# A nanobody against a Fusobacterium DUF3850 protein

We start with a nanobody of 114 residues, modelled against a DUF3850 domain-containing protein from Fusobacterium. Every structure and outcome here comes from a prediction and may not match real binding.

The target sequence: MKQVITFKSNPDYYEKEKLGLKCNTVRVFELCDDREYILRDIMSEEIKKEDVVLKIENNETGETFERMISDLTFFATNGVEIYVISWIHKDEVV

The starting nanobody: QVQLQESGGGLVQAGGSLRLSCAASGSDLAGYSMGWYRQAPGKQREFVAISRGGKTNYAGSVKGRFTISRDNAKNTVYLQMNSLEPEDTAVYYCNVAYETGLYWGQGTQVTVSA

In silico complex, binder last:
């Protein structure tokens, strides 16, 4: 069963992301964000990253595209918890 | 390397209470997420409670019955479990986010008899 997590991007970032010029998103979550719990489950190997679909949404137009997670990096520094979610551009999906 | 040790588990009758503790060593965890998960026999590990930045969140099934708290001076997080039900029977795991990873304790068994 695939889970979908959606990240909104401003139009400039959305276009770069769609075109493959930017293949990641960097997020800090407010508490109670279900997307963070899904990412933590990937980090803990409770679910596989292949079972999660990233949906990227243009926050002005509502246009979307989907990608597979290629990498998930986590940084907890004093006071901040940062997630770097990376994907392979559409043309590199095996 | 962060080390986590849970304690406070045991056998209790339905309607009873338990207080779990998780002492962390190896690093000061003030300001980092600390929380509790549980795993019942034959089920996936599930979220119970988290404390981060002075805020808390709970799974819907325990909200109103369980309270997470922390004592940063002791590098310790607690889970007060009230009005326990047989469905709360599980191994309870402490979790902390620190530097580039998530750290887990060994778990403490909580058994709630009817």
């Amino acid at each position: 069963m695939k889970q979908v997590i959606t990240f909104k991007s401003n139009p400039d970032y959305y276009e770069k992301e769609k075109l493959g010029l930017k293949c990641n998103t960097v997020r800090v979550f407010e508490l109670c964000d279900d997307r963070e719990y899904i990412l933590r489950d990937i980090m803990s190997e409770e679910i596989k990253k292949e079972d999660v679909v990233l949906k990227i949404e243009n926050n002005e137009t509502g246009e979307t595209f989907e990608r597979m997670i290629s990498d998930l990096t986590f940084f907890a520094t004093n006071g901040v918890e940062i997630y770097v979610i990376s994907w392979i551009h559409k043309d590199e999906v095996v | 390397q962060v080390q986590l040790q849970e304690s406070g588990g045991g056998l209790v009758q339905a309607g009873g209470s338990l207080r779990l503790s998780c002492a962390a060593s190896g690093s000061d965890l003030a300001g980092y997420s600390m929380g509790w998960y549980r795993q019942a026999p034959g089920k996936q590990r599930e979220f119970v409670a988290i404390s981060r930045g002075g805020k808390t969140n709970y799974a819907g099934s325990v909200k109103g019955r369980f309270t997470i708290s922390r004592d940063n001076a002791k590098n310790t997080v607690y889970l007060q479990m009230n009005s326990l039900e047989p469905e709360d029977t599980a191994v309870y795991y402490c979790n902390v986010a620190y530097e580039t990873g998530l750290y887990w304790g060994q778990g403490t068994q909580v058994t709630v008899s009817a």

Residues are numbered sequentially along each chain, without an antibody numbering scheme. The binder's CDR1 lies against target residues Ala76 to Asn78 and reaches Arg40 and Glu81. CDR2 covers the target loop around Leu31, while CDR3 meets the strand from Phe74 to Ala76 and the helix carrying Arg40 and Met43. The binder's framework also touches target Tyr37, Ser44 and Glu46.

## Around the target's Leu31 and Ala76

Given tyrosine in place of the binder's Thr56, the model expects essentially unaltered binding. Threonine only grazes target Leu31, and the larger ring does no more. We keep the starting design.

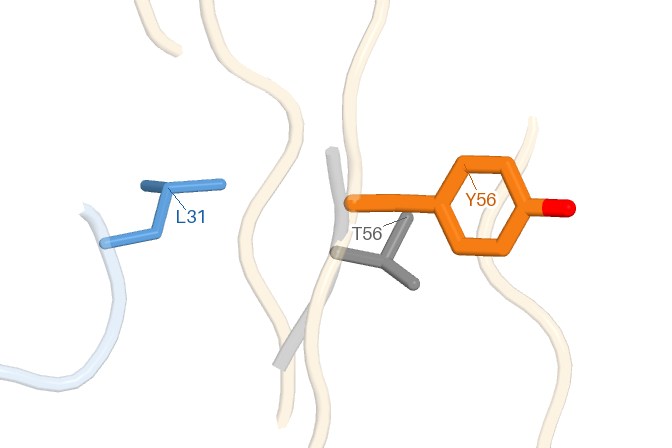
Tyrosine in place of Thr56 near target Leu31, with the old side chain gray, the new one orange and the target's residues blue. These views use one predicted model apiece and draw its polar contacts as dashes; the text follows the consensus of the predictions, so the two can differ.

When glycine is introduced in place of the binder's Glu99, predicted binding improves. Both residues hydrogen-bond to target Ala76, backbone to backbone, which needs no side chain. The contacts do not explain the gain, though glycine may let CDR3 settle more easily against the strand. This variant becomes the running best.

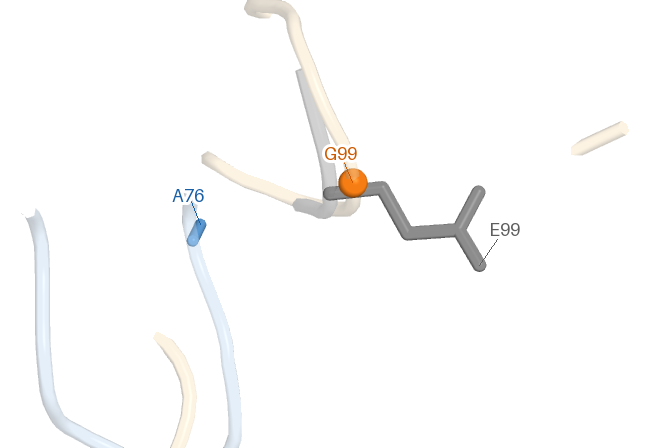
Glycine in place of Glu99, beside target Ala76.

Arginine in place of the binder's Ser33, together with isoleucine in place of Thr56, produces looser modelled binding. Serine hydrogen-bonds to target Glu81 through both side chain and backbone. Arginine gives up those bonds, packs against Glu81 and forms a salt bridge with target Glu36, but brings its positive charge close to target Arg40. Isoleucine makes no lasting contact. We cannot separate the substitutions, and neither is kept.

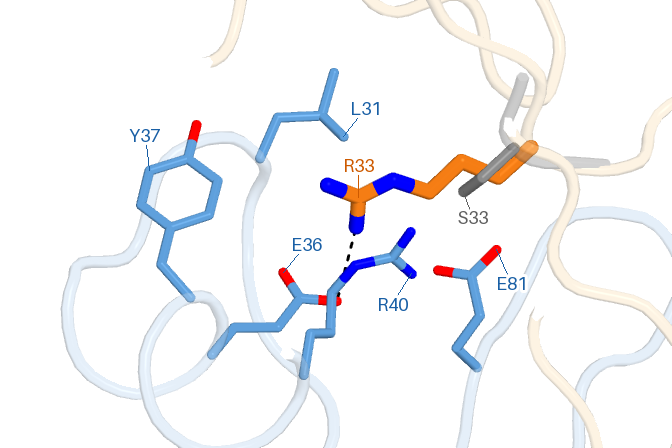
Arginine in place of Ser33, with target Leu31, Glu36, Tyr37, Arg40 and Glu81.

When glutamate goes in place of the binder's Lys55, the predicted complex is tighter. That is surprising, because a salt bridge with target Glu30 gives way to neighbouring negative charges. Elsewhere, the binder's Arg45 gains a backbone hydrogen bond to target Glu46, but the local contacts offer no explanation. Glu55 joins the running best.

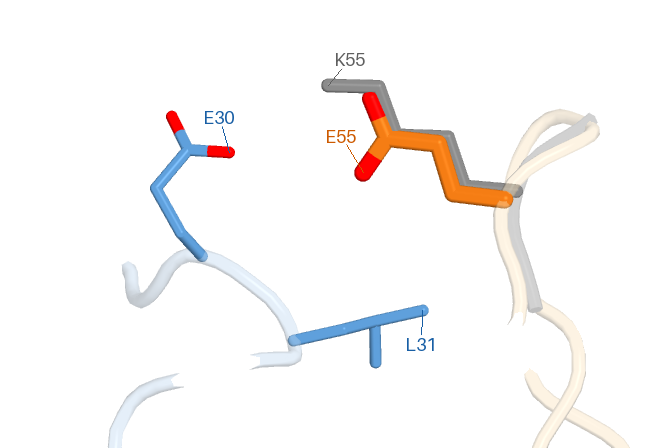
Glutamate in place of Lys55, near target Glu30 and Leu31.

With phenylalanine in place of both Tyr32 and Gly99 in the running best, predicted binding is greatly weakened. Phe32 still rests on target Ala76 and Thr77 but, lacking a hydroxyl, loses the hydrogen bond to the Asn78 backbone. Phe99 keeps its backbone bond and adds packing on target Phe75, while the binder's Ser33 loses its backbone bond to target Glu81. Either substitution could be responsible, and both are dropped.

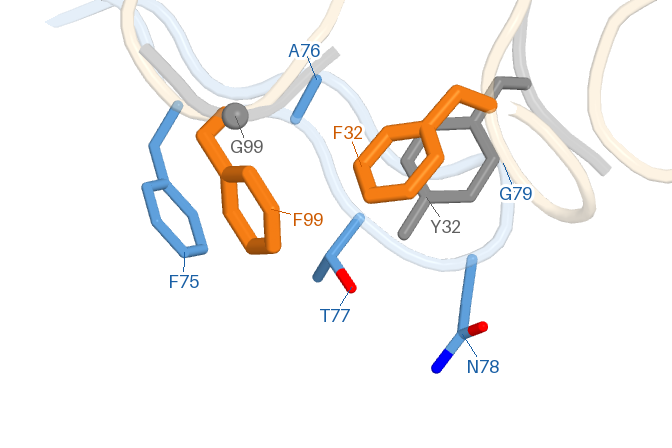
Phenylalanine in place of Tyr32 and Gly99, along target residues Phe75 to Gly79.

Engineered into the running best, valine in place of Glu55 sharply loosens modelled binding. It removes the like charge near target Glu30 and packs on Leu31, which sounds attractive. However, the binder's Asn57 loses its hydrogen bond to the Leu31 backbone, and its Trp104 leaves target Ser44. Perhaps the branched side chain shifts how the binder sits. Glutamate stays.

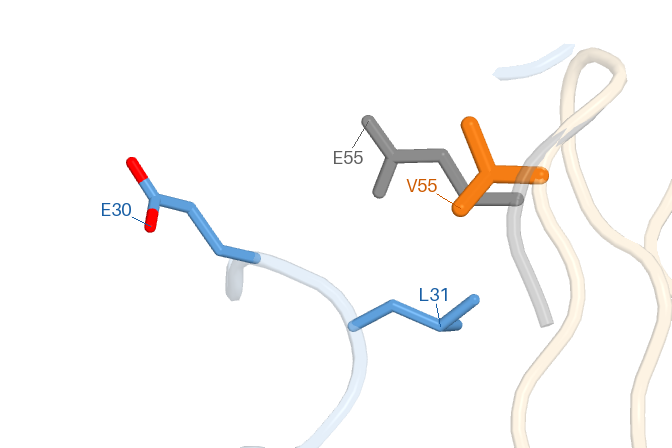
Valine in place of Glu55, near target Glu30 and Leu31.

## Facing the target's Glu81 and Phe74

Given histidine in place of the binder's Ser33, the model expects greatly diminished binding. It cannot place this variant with confidence, so we have no new contacts to read. A ring may simply be too large for the spot where serine bonds to target Glu81. We keep serine.

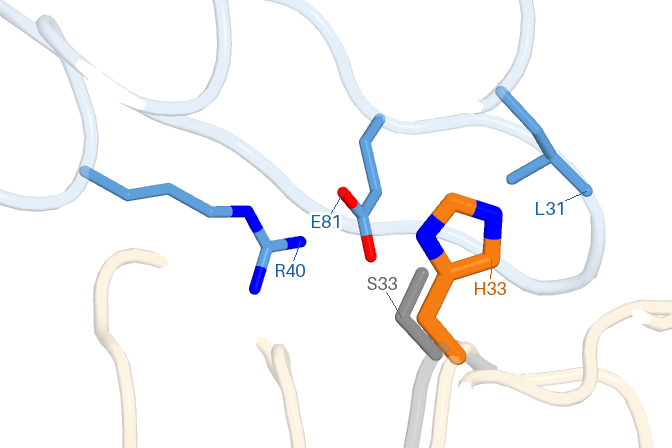
Histidine in place of Ser33, with target Leu31, Arg40 and Glu81.

When threonine is introduced in place of the binder's Gly101, predicted binding improves. Both residues merely brush target Phe74, so direct contact does not account for it. Threonine may restrain the CDR3 loop in a useful shape. It is carried forward.

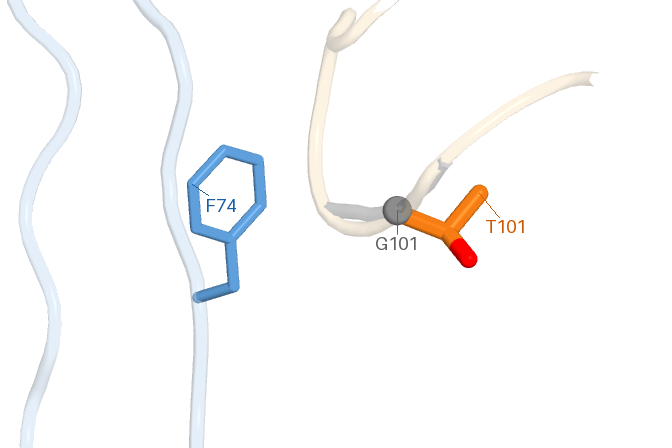
Threonine in place of Gly101, near target Phe74.

Proline in place of the binder's Ala97, with glycine back in place of Thr101, produces much looser modelled binding. Proline retains the packing on target Phe74 and also reaches Glu81, but the binder's Arg52 stops packing on Glu81 and its Asn57 loses the bond to the target's Leu31 backbone. Proline's rigid backbone may suit the loop poorly, though this variant also undoes the previous gain. The running best is unchanged.

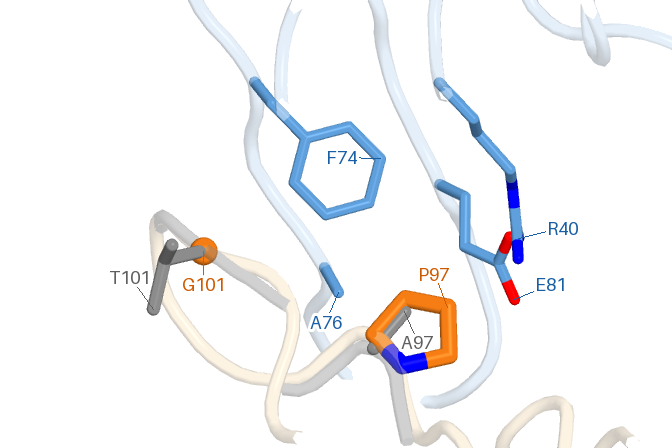
Proline in place of Ala97 and glycine in place of Thr101, with target Arg40, Phe74, Ala76 and Glu81.

When tryptophan goes in place of the binder's Gly99, the predicted complex is far weaker. The backbone bond to target Ala76 survives, but the ring adds no contact, and the binder's Ser33 again loses its backbone bond to target Glu81. Glycine has now outperformed glutamate and tryptophan, and the phenylalanine variant also fared badly, suggesting that bulk is unwelcome here. Glycine stays.

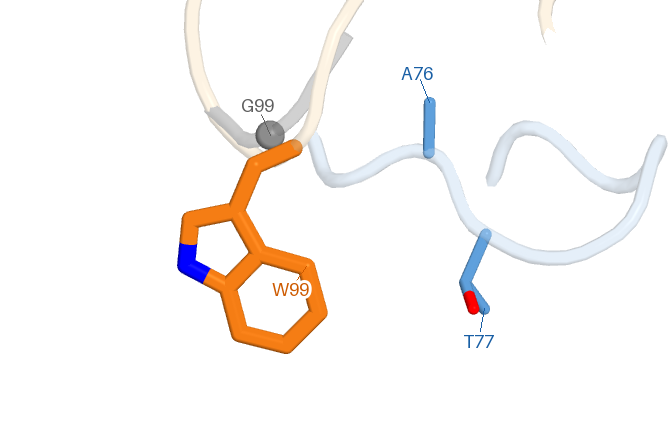
Tryptophan in place of Gly99, beside target Ala76 and Thr77.

With leucine in place of Ala97 and methionine in place of Leu102 in the running best, predicted binding is improved. Alanine packs only on target Phe74, whereas leucine also reaches Arg40 and Glu81. Methionine keeps the contacts with target Arg40 and Met43 and extends to Ser44. Better filling of the space between helix and strands probably outweighs a lost hydrogen bond from the binder's Ser33 to target Glu81. The credit belongs to the pair, and both are kept.

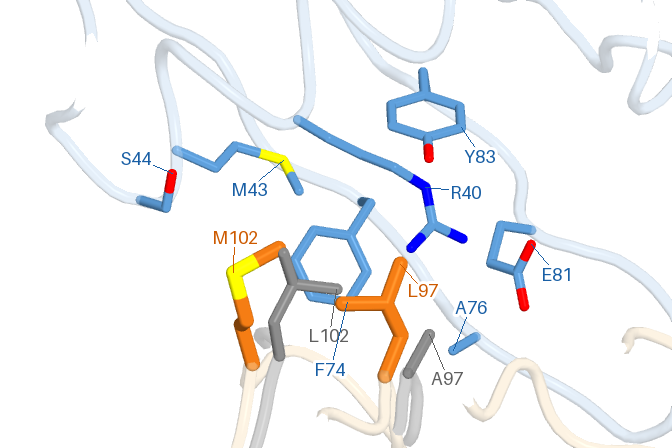
Leucine in place of Ala97 and methionine in place of Leu102, with target Arg40, Met43, Ser44, Phe74, Glu81 and their neighbours.

## The target's Gly79 loop and nearby charges

Engineered into the running best, leucine in place of Arg52 and aspartate in place of Gly53 greatly loosen modelled binding. Arginine forms salt bridges with target Glu36 and Glu81, hydrogen-bonds to the Phe29 backbone and packs on Leu31, Gly79 and Glu81. Leucine retains only the Gly79 contact, and aspartate just skims target Asn78 and Gly79. Losing the arginine's network is the likely cause, though it is not isolated here. We discard both.

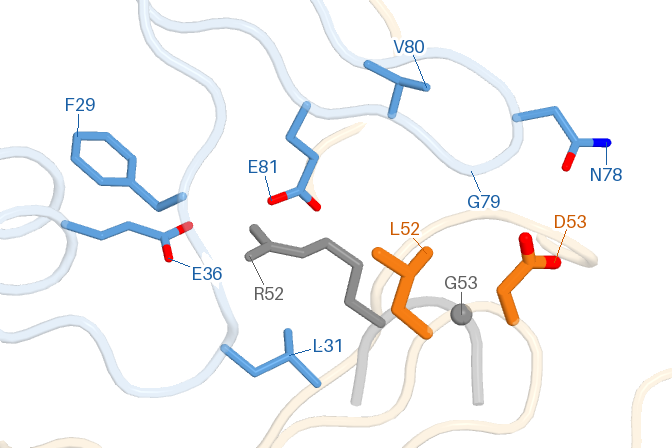
Leucine in place of Arg52 and aspartate in place of Gly53, with target Phe29, Leu31, Glu36 and Asn78 to Glu81.

Given serine in place of the binder's Gly31 and tyrosine in place of Glu55, the model expects far poorer binding. No reliable arrangement emerges. Gly31 bonds backbone to backbone with target Gly79, where a side chain might intrude, and Glu55 by now only grazes target Leu31. We cannot tell which substitution matters, and neither is kept.

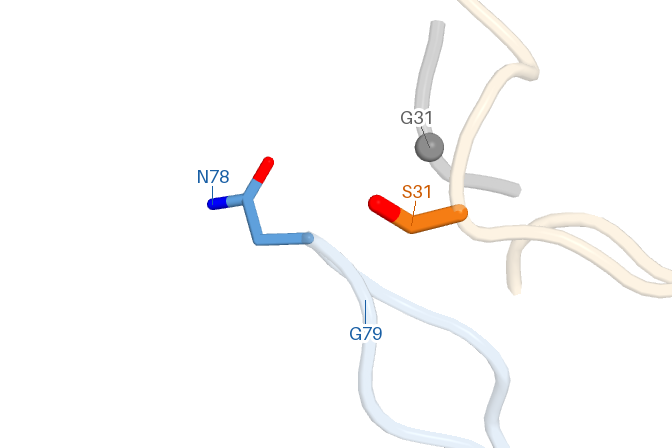
Serine in place of Gly31, beside target Asn78 and Gly79.

When valine alone is introduced in place of the binder's Arg52, predicted binding declines steeply. The model finds no convincing fit. A short, uncharged side chain cannot form salt bridges with target Glu36 and Glu81, which supports the idea that arginine anchors this region. Arginine stays.

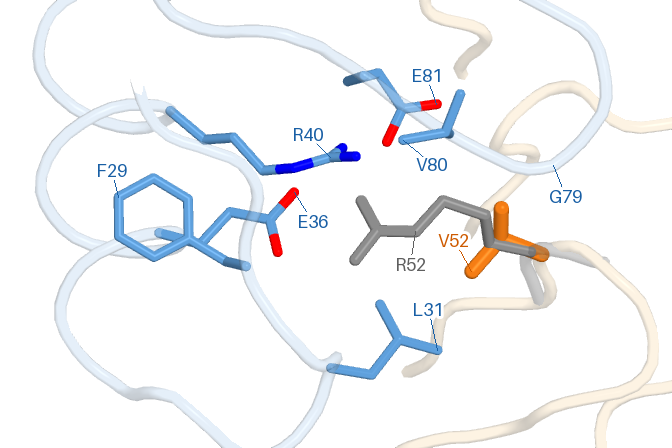
Valine in place of Arg52, laid onto the earlier design's pose, with target residues including Phe29, Glu36 and Glu81.

Asparagine in place of the binder's Ser33 produces much looser modelled binding. In the running best, serine hydrogen-bonds to target Arg40, whereas asparagine bonds to and packs on Glu81. Nearby, the binder's Ala30 loses its backbone bond to target Asn78, and its Tyr32 comes off target Ala76. Even this modest enlargement seems to displace CDR1, consistent with the arginine and histidine variants. Serine remains.

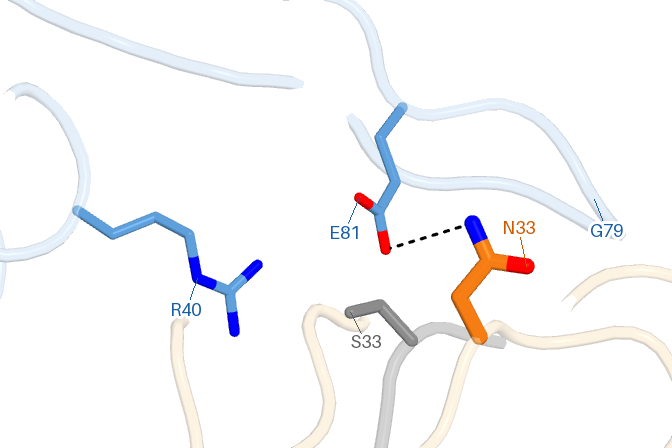
Asparagine in place of Ser33, with target Arg40, Gly79 and Glu81.

## Around the target's Arg40

When valine goes in place of the binder's Ile50 and isoleucine in place of Leu97, the predicted complex is far weaker. The binder's placement becomes uncertain. Valine could shorten the reach to target Leu31, and isoleucine, branching nearer the backbone, could fit poorly among target Arg40, Phe74 and Glu81. Both explanations are conjecture, and we leave the pair behind.

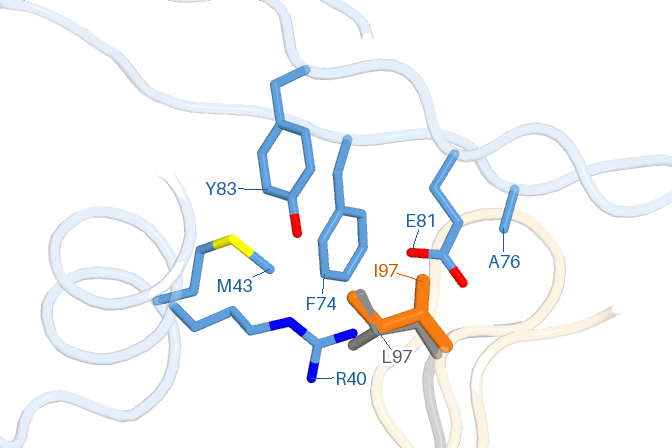
Isoleucine in place of Leu97, with target Arg40, Met43, Phe74, Ala76, Glu81 and Tyr83.

With tryptophan in place of Arg52 in the running best, predicted binding is severely weakened. Again the model settles on no dependable complex. Tryptophan offers size but no positive charge for target Glu36 and Glu81. Together with valine and leucine, this suggests the site needs arginine's charge and reach, even with target Arg40 close by. We retain arginine.

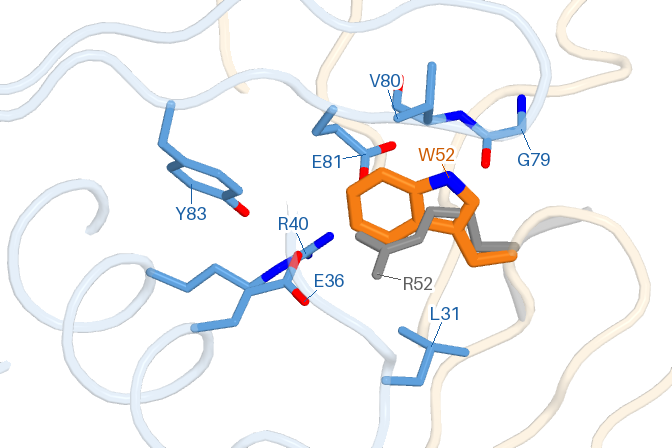
Tryptophan in place of Arg52, laid onto the earlier design's pose, with target residues including Glu36, Arg40 and Glu81.

Engineered into the running best, tyrosine in place of Leu97 greatly loosens modelled binding. It keeps leucine's packing partners and adds hydrogen bonds to target Arg40 and Tyr83. Yet other contacts disappear: binder Ala30 with target Asn78, binder Arg52 with target Gly79, and binder Met102 with target Met43. The ring may be wedging the surfaces apart, so that a local gain costs contacts elsewhere. Leucine stays.

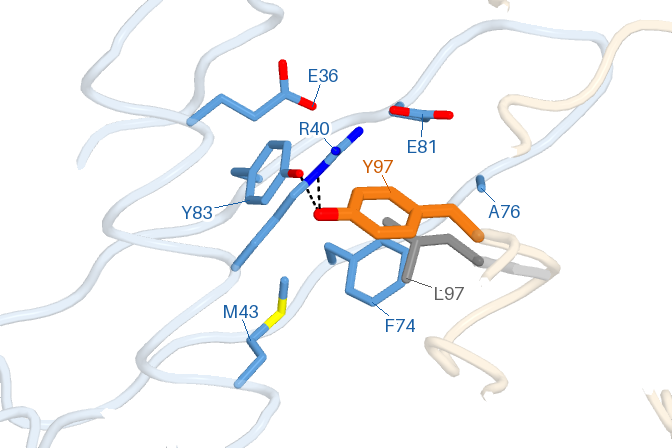
Tyrosine in place of Leu97, with target residues including Arg40, Met43, Phe74, Glu81 and Tyr83.

## The interface as a whole

The best design overall carries Glu55, Leu97, Gly99, Thr101 and Met102. It is predicted to bind far better than the start, with a confidently modelled interface.

Its sequence: QVQLQESGGGLVQAGGSLRLSCAASGSDLAGYSMGWYRQAPGKQREFVAISRGGETNYAGSVKGRFTISRDNAKNTVYLQMNSLEPEDTAVYYCNVLYGTTMYWGQGTQVTVSA

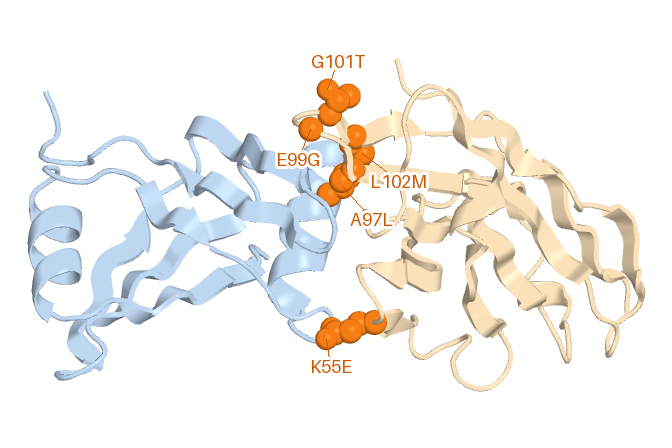
The final complex, with the target pale blue, the binder pale orange and side chains that differ from the start as orange spheres.

So what does this target want? The predictions favor arginine at binder position 52, pairing with target Glu36 and Glu81, and a small, polar serine at 33 beside target Arg40. They favor glycine at 99, whose backbone meets target Ala76. Leucine at 97 and methionine at 102, tested together, supply flexible nonpolar packing across target Phe74, Arg40 and Met43. Glutamate at 55 and threonine at 101 are also preferred, for reasons the contacts leave open.

The binder's Gly31, Tyr32 and Ile50 hold the target's loops, and the predictions lean toward keeping them, although each was changed only alongside another substitution. They argue against uncharged replacements at 52, larger side chains at 33 and 99, valine at 55 and tyrosine at 97. On this surface, an added contact often fails to pay when neighbouring ones are lost.